Substitutions in a minibinder against a Clostridium hemerythrin-like protein

The target was a hemerythrin-like metal-binding protein from Clostridium.

Target sequence: MKLIWEKSLEIGYPDIDNQHKELLERINYFFESVNSGATKEEVIRILDFLEKYTNDHCKLEEEIQRKYNYGKYNQQCIQHQVFRNHLQDIRYIYESYGVTGAVINYMQQKILDFWNYHIQKLDKDFGRFLKEKCKVTI

Starting binder sequence: SLAEKVDKILARYGDKMDEKTKKALEEFKALADAHGPEGEANFALIERSAERGEEQDIVDLTAAFLKVIQ

The predicted pose of the binder on its target:
Amino acid sequence: MKLIWEKSLEIGYPDIDNQHKELLERINYFFESVNSGATKEEVIRILDFLEKYTNDHCKLEEEIQRKYNYGKYNQQCIQHQVFRNHLQDIRYIYESYGVTGAVINYMQQKILDFWNYHIQKLDKDFGRFLKEKCKVTI
Amino acid sequence: SLAEKVDKILARYGDKMDEKTKKALEEFKALADAHGPEGEANFALIERSAERGEEQDIVDLTAAFLKVIQ
Repeated sequence: MKLIWEKSLEIGYPDIDNQHKELLERINYFFESVNSGATKEEVIRILDFLEKYTNDHCKLEEEIQRKYNYGKYNQQCIQHQVFRNHLQDIRYIYESYGVTGAVINYMQQKILDFWNYHIQKLDKDFGRFLKEKCKVTI
Repeated sequence: SLAEKVDKILARYGDKMDEKTKKALEEFKALADAHGPEGEANFALIERSAERGEEQDIVDLTAAFLKVIQ
């Protein structure tokens, strides 16, 4: 499976758009490694990246959303927390039971769910909001 | 056994679950004890998901497990 970057995914905020591009590249690398037999190190690397990404990127988005009273702020916060919970669960199981085929498949599905729902749907709505509200301040 | 543990999940949370989720738990129950570490790891996630009311995660966890043990 390979995710494709399209111009329609850009929300118009460079720091966020760059973070989304980096996320896509790292997801595609991980998906490719699973097809080739993902190693323990590759699972750890993507977990470390996703945890850092979630902390840095979602915090920035939530801060902007709160500052400008974005109407779907609570929905975004919930989705960010759901993804963080999934990452914590995967790490807990990895540390307790090691890497199993079922856990890798589950991890792939939750990463894909986050990309499809959060990036392709929720963040596009947030991008439209930024164009309407933040243009006035820039 | 994992089968007994799944029965406890169904007894405790089953009234709040939809039929898709209960079917997923029954499928996992039928196969989990035969598959050692895969069953144990998958159940640990199922239990956490059930405690949080995250039914879609239970369905996804079962599907991930079945894909591996085929």

All structures and changes in binding described here were computed, not measured.

(1) The first candidate carried Ala41His in binder helix 3, where the alanine had rested against target Tyr97 and Thr100. The calculation strongly favored it, and it became the parent. His41 packed against Tyr97, and elsewhere binder Glu54 gained a hydrogen bond to target Asn85 while some packing was lost. The imidazole ring probably covered the tyrosine better than a methyl group could.

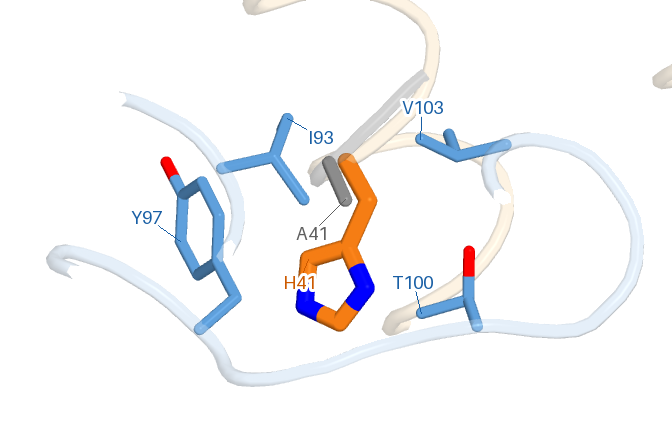
Binder substitution Ala41His, with the old side chain in gray, the new one in orange and target Ile93, Tyr97, Thr100 and Val103 in blue. Dashes in these pictures mark polar contacts in a single prediction; some don't hold up in repeat predictions, and the text doesn't count them.

(2) His41Tyr, Arg52Glu, Ala64Gly and Phe65Trp were introduced together. In the parent, His41 lay against target Tyr97, and Arg52 touched target Asn85 and formed a salt bridge with Asp89. Ala64 grazed target Ala102 and Tyr106, while Phe65 had no consistent partner. The combination was strongly disfavored, and no reliable binding pose was found. A glutamate facing Asp89 would be repelled, and glycine may have destabilized helix 4, but the effects were not separated.

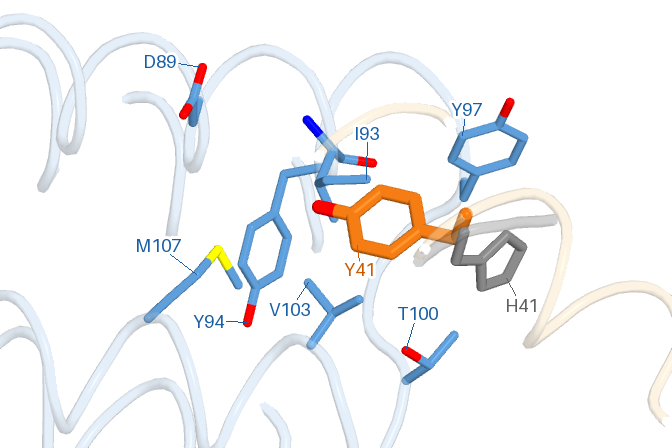
His41Tyr superimposed on the parent's pose, near target Ile93, Tyr97, Thr100 and Val103.

(3) Arg52Ser alone replaced the arginine that reached target Asn85 and Asp89. The calculation strongly disfavored this candidate and could not place it with confidence. Serine is short and uncharged, so loss of the salt bridge to Asp89 was the likely cause.

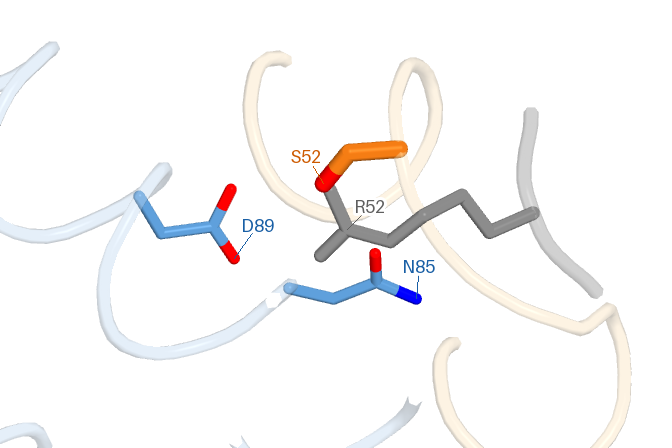
Arg52Ser superimposed on the parent's pose, with target Asn85 and Asp89.

(4) The next candidate combined Lys16Gln, Asn42Thr, Ala64Asn and Ile69Val. Lys16 and Ile69 had no lasting contact with the target, Asn42 skimmed target Val103, and Ala64 lightly touched target Ala102 and Tyr106. The set was favored, and all four substitutions were carried forward. Asn64 packed against target Asn105 and Tyr106 and hydrogen-bonded to Gln109. Binder Asp60 also gained a hydrogen bond to Gln109, and binder Glu38 regained packing against target Thr100. Thr42 only brushed Ala102, and Gln16 and Val69 remained unengaged. The amide at position 64 was the most plausible contributor, although it was not introduced alone.

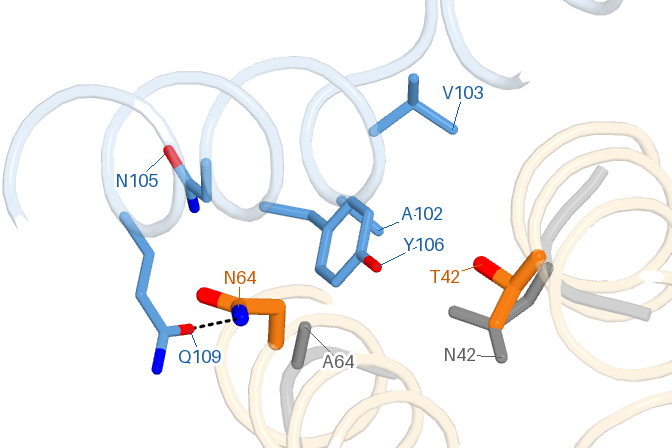
Ala64Asn and Asn42Thr, with target Ala102, Val103, Asn105, Tyr106 and Gln109.

(5) Arg48Tyr changed a helix 3 residue that lay against target Asp89 and Tyr92 and formed a salt bridge with the aspartate. It was strongly disfavored. Tyr48 still packed against both residues, but its neutral ring could not form the salt bridge, which suggested that packing alone was insufficient beside Asp89.

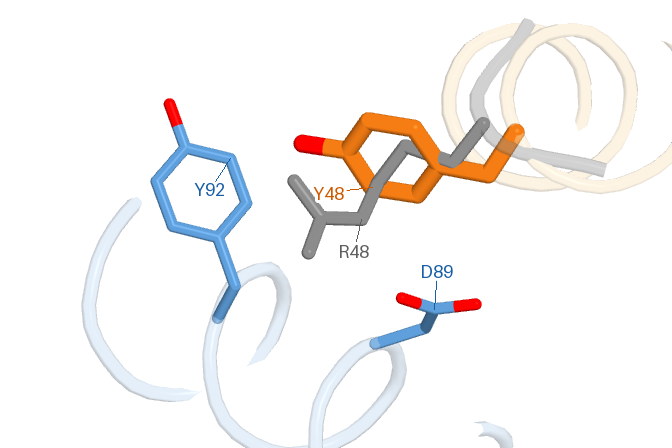
Arg48Tyr, with target Asp89 and Tyr92.

(6) Asn64Pro replaced the helix 4 asparagine that contacted target Asn105 and Tyr106 and hydrogen-bonded to Gln109. The calculation disfavored the substitution. Pro64 packed only against target Ala102, binder Asp60 lost its hold on Gln109, and binder Leu45 lost contact with target Val103. The missing hydrogen bonds probably contributed, as may proline's tendency to distort a helix.

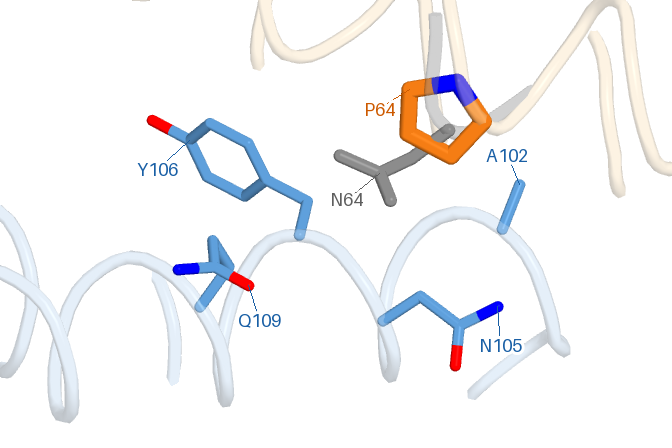
Asn64Pro, with target Ala102, Asn105, Tyr106 and Gln109.

(7) Leu45Arg altered a helix 3 leucine that sat among target Asp89, Ile93, Val103 and Tyr106. This candidate was strongly disfavored, with no dependable pose. Despite the nearby aspartate, the pocket is largely hydrophobic, and burying a long, charged side chain there was probably costly.

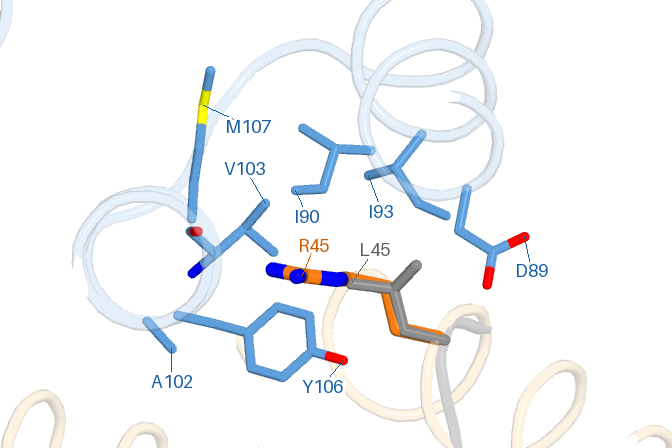
Leu45Arg superimposed on the parent's pose, among target Asp89, Ile93, Val103 and Tyr106.

(8) Asp57Tyr was made in helix 4, where the aspartate formed a hydrogen bond with target His86 and a salt bridge with Lys110. The calculation strongly disfavored it. Tyr57 lay against target His86 and Tyr106 but kept neither polar interaction. Binder Leu45 exchanged contact with Tyr106 for target Met107, and binder Glu38 lost part of its grip around target Thr100. The bulky ring appeared both to remove a charge pair and to shift the binder.

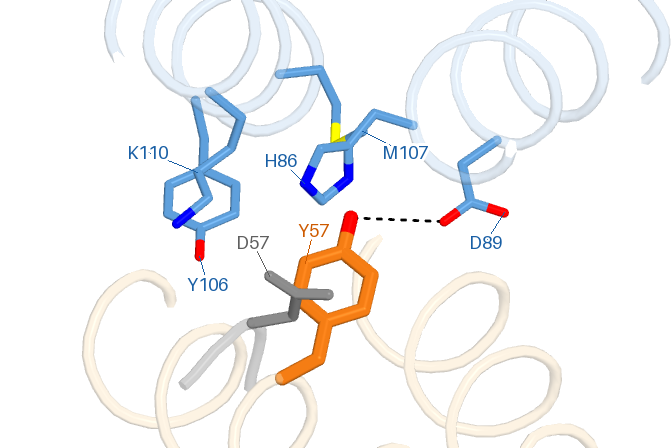
Asp57Tyr, with target His86, Tyr106, Met107 and Lys110.

(9) Glu38Ala, Ala44Gly, Arg52Tyr and Asp60Asn were tested as a group. Glu38 had hydrogen-bonded to target Thr100 and the backbone of Gly101 and Ala102, while Ala44 grazed target Ile93 and Tyr97. Arg52 had paired with target Asp89, and Asp60 with target Lys110, besides contacting Tyr106 and Gln109. The group was strongly disfavored and could not be placed reliably. Removal of Arg52 might have been enough, as in candidate 3, although the other substitutions could have added to the loss.

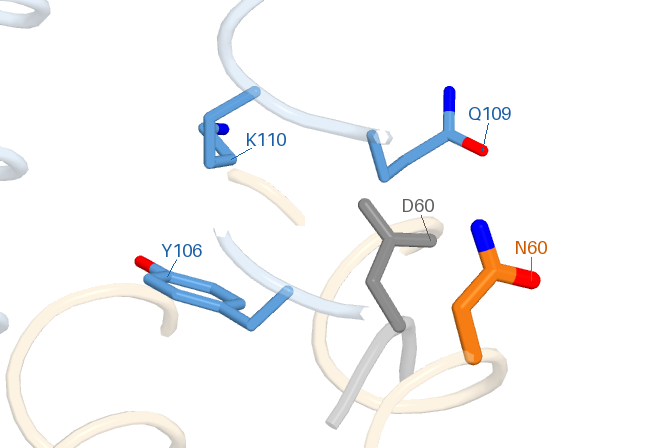
Asp60Asn, with target Tyr106, Gln109 and Lys110.

(10) This candidate carried Pro37Lys, His41Ala, Glu55Phe and Asn64Phe. Pro37 had just reached target Thr100, His41 lay against target Ile93, Tyr97 and Thr100, and Glu55 had no regular partner. Asn64 engaged target Asn105, Tyr106 and Gln109. The calculation disfavored the combination. Ala41 no longer reached Ile93, and Phe64 retained only Asn105. Lys37 brushed Tyr97 and Thr100, and Phe55 found no stable contact. Reversal of the earlier gain at position 41 and loss of the Asn64 hydrogen bond were both plausible causes.

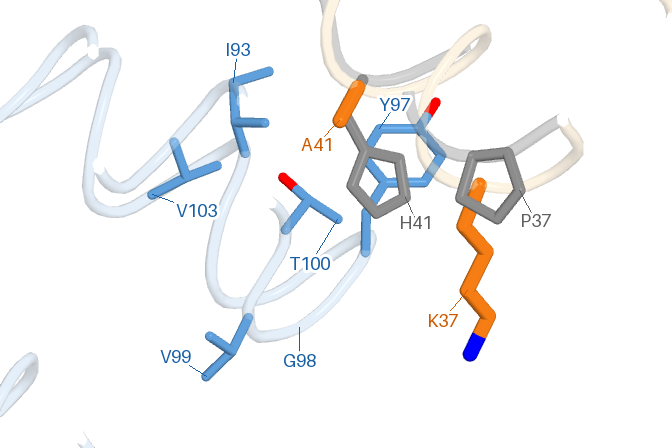
His41Ala and Pro37Lys, near target Ile93, Tyr97 and Thr100.

(11) Glu38Arg, His41Asn, Leu45Trp and Asp60Leu were combined. On the target, binder Glu38 had held Thr100 through Ala102, binder His41 covered Ile93, Tyr97 and Thr100, binder Leu45 filled the hydrophobic pocket, and binder Asp60 bonded with Gln109 and Lys110. The candidate was strongly disfavored, and its position on the target was uncertain. Tryptophan may have overfilled the pocket, and leucine could not replace the polar bonds of Asp60, but no single cause could be assigned.

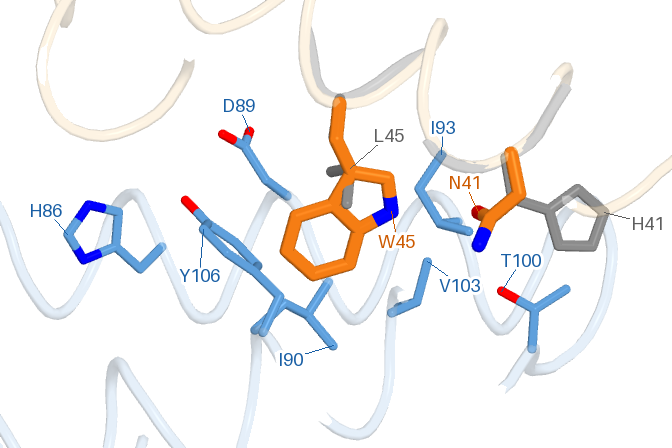
Leu45Trp and His41Asn superimposed on the parent's pose, near target Ile93, Thr100, Val103 and Tyr106.

(12) Pro37Gln, His41Trp, Arg48Lys and Asn64Ile came next. Pro37 and His41 had faced the region around target Tyr97 and Thr100, Arg48 contacted target Asp89 and Tyr92, and Asn64 hydrogen-bonded to target Gln109. The calculation strongly disfavored this set. Trp41 spread across target Ile93, Tyr97, Ala102 and Val103, while binder Glu38 lost its bonds to the target backbone. Gln37 grazed Tyr97, Lys48 kept Tyr92 but lost the salt bridge, and Ile64 touched target Ala102 and Tyr106 without a hydrogen bond. The broader packing apparently did not compensate for the lost polar interactions.

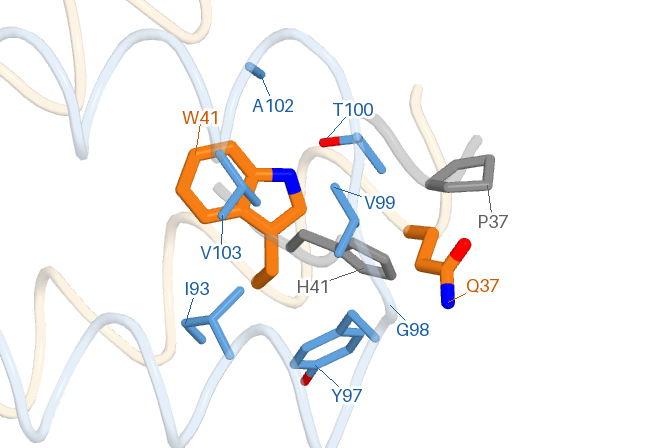
His41Trp and Pro37Gln, near target Ile93, Tyr97, Ala102 and Val103.

(13) Leu61Pro replaced a leucine that rested on target Tyr106. It was strongly disfavored. The contacts changed little: Pro61 still touched Tyr106, binder Asp57 gained a hydrogen bond to it, and binder Leu45 lost target Val103. A likelier explanation was strain within helix 4, since proline cannot donate a backbone hydrogen bond.

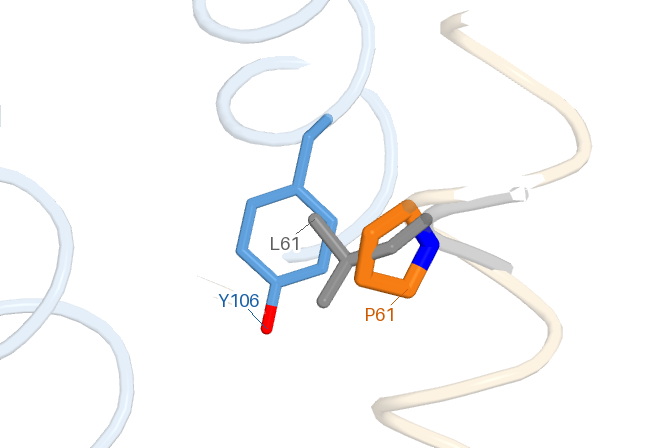
Leu61Pro, with target Tyr106.

(14) Glu38Leu exchanged the glutamate that hydrogen-bonded to target Thr100 and the backbone of Gly101 and Ala102. The calculation neither favored nor disfavored it appreciably, and the parent was retained. Leu38 packed against Ala102, while binder Asp60 lost contact with target Gln109 but also moved away from the like charge of target Asp113. Nonpolar packing and reduced repulsion may have offset the missing hydrogen bonds.

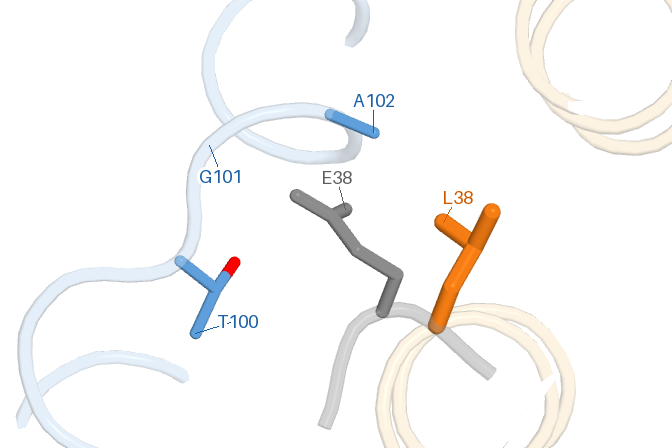
Glu38Leu, with target Thr100, Gly101 and Ala102.

(15) Glu38Trp, His41Tyr, Asp60Asn and Leu61Val were made together. Glu38 had bonded to target Thr100 through Ala102, and His41 lay on target Ile93, Tyr97 and Thr100. Asp60 and Leu61 both touched target Tyr106, with the aspartate also engaging Gln109 and Lys110. This candidate was strongly disfavored and yielded no trustworthy pose. Crowding by the larger rings, loss of the Lys110 salt bridge and valine's shorter reach were all possible causes.

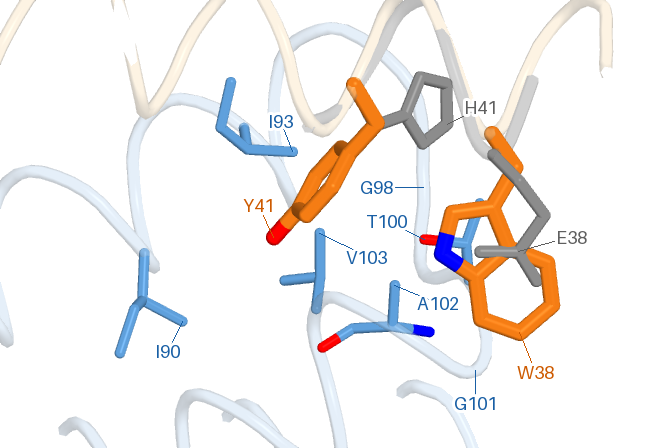
His41Tyr and Glu38Trp superimposed on the parent's pose, near target Ile93, Thr100, Gly101 and Ala102.

(16) Pro37Lys was tested alone, near the start of helix 3, where the proline made only glancing contact with target Thr100. The calculation favored it, and it became the new parent. Lys37 touched Thr100 just as lightly, so the contacts did not explain the gain. The result suggested that the loss in candidate 10 arose from the accompanying substitutions.

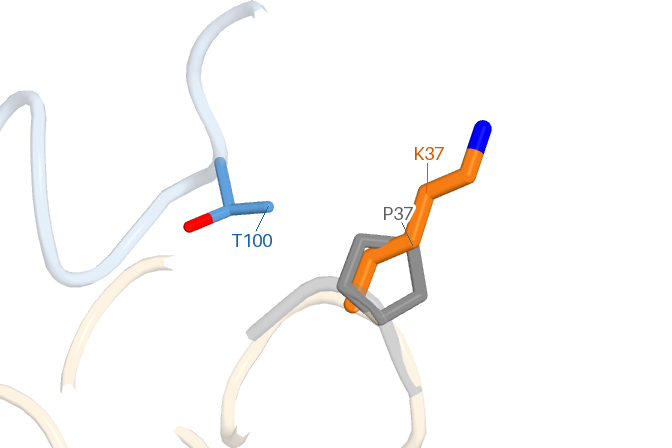
Pro37Lys, with target Thr100.

(17) Lys37Ala, Leu61Phe, Phe65Leu and Val68Asp were introduced into this parent. Lys37 had grazed target Thr100, and Leu61 rested on target Tyr106. Val68 packed against target Ala102, which Phe65 also brushed. The combination was strongly disfavored. Phe61 reached target Met107 as well as Tyr106, and binder Glu54 engaged target Asn85. However, Ala37, Leu65 and Asp68 made no persistent contacts, and binder Glu38 lost its bonds to target Thr100 and Gly101. Loosening at this end of the interface probably outweighed the gains.

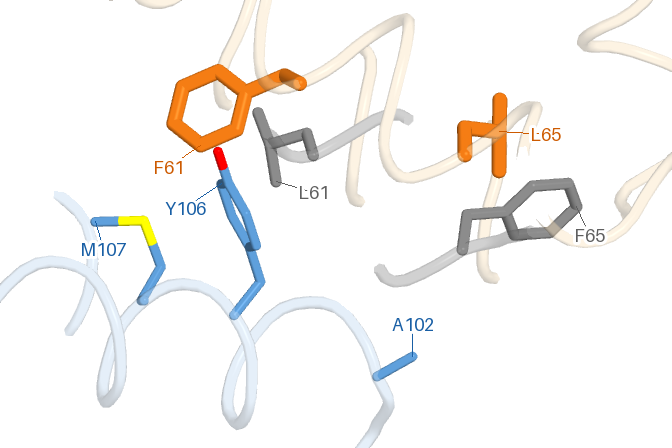
Leu61Phe and Phe65Leu, with target Ala102, Tyr106 and Met107.

(18) Leu45Ile substituted an isomer for the leucine lodged among target Asp89, Ile93, Val103 and Tyr106. The calculation disfavored it. Ile45 touched the same residues, and only the packing of binder Asn64 against target Ala102 was lost. The contacts therefore explained little, although isoleucine's branch near the backbone may have suited the pocket or the helix less well.

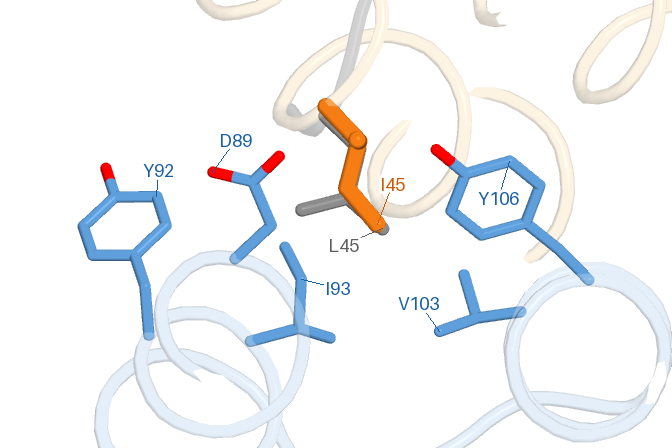
Leu45Ile, with target Asp89, Ile93, Val103 and Tyr106.

Candidate 16 was the best design overall and was strongly favored over the starting binder, with a confidently predicted interface. It carried Lys16Gln, Pro37Lys, Ala41His, Asn42Thr, Ala64Asn and Ile69Val.

Final binder sequence: SLAEKVDKILARYGDQMDEKTKKALEEFKALADAHGKEGEHTFALIERSAERGEEQDIVDLTANFLKVVQ

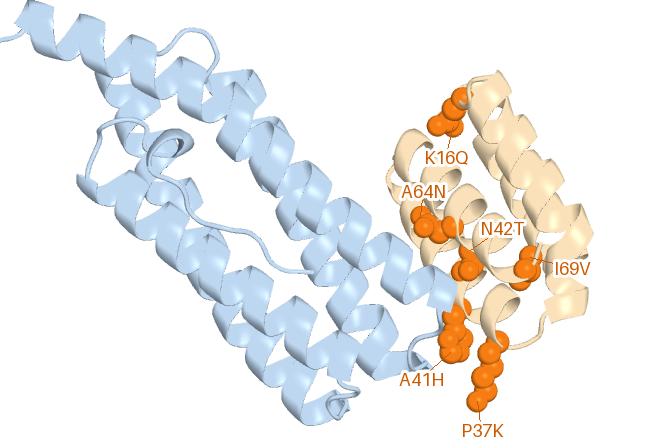
The final complex, with the target in pale blue, the binder in pale orange and side chains that differ from the start as orange spheres.

The predictions favored a closely fitted hydrophobic center presented by binder helices 3 and 4. Leucine was the best residue tried at position 45, against target Ile93, Val103 and Tyr106, supported by binder Leu61 on Tyr106 and binder Val68 on target Ala102. Histidine at position 41 gave the largest predicted gain. In the final design it lay against target Tyr97, Gly98 and Thr100 and hydrogen-bonded to the Gly98 backbone.

Around that center, the predictions favored complementary polar side chains: arginines at binder positions 48 and 52 for target Asp89, aspartate at 57 for target His86 and Lys110, and asparagine at 64 for target Gln109. Binder Asp60 also paired with Lys110 but was never changed alone. At the edge, position 38 accepted leucine in place of glutamate, and position 37 preferred lysine to proline. The changes to avoid, according to the calculation, were removing the salt bridges at 48, 52 or 57, placing a charged or differently shaped side chain at 45, and introducing proline into helix 4.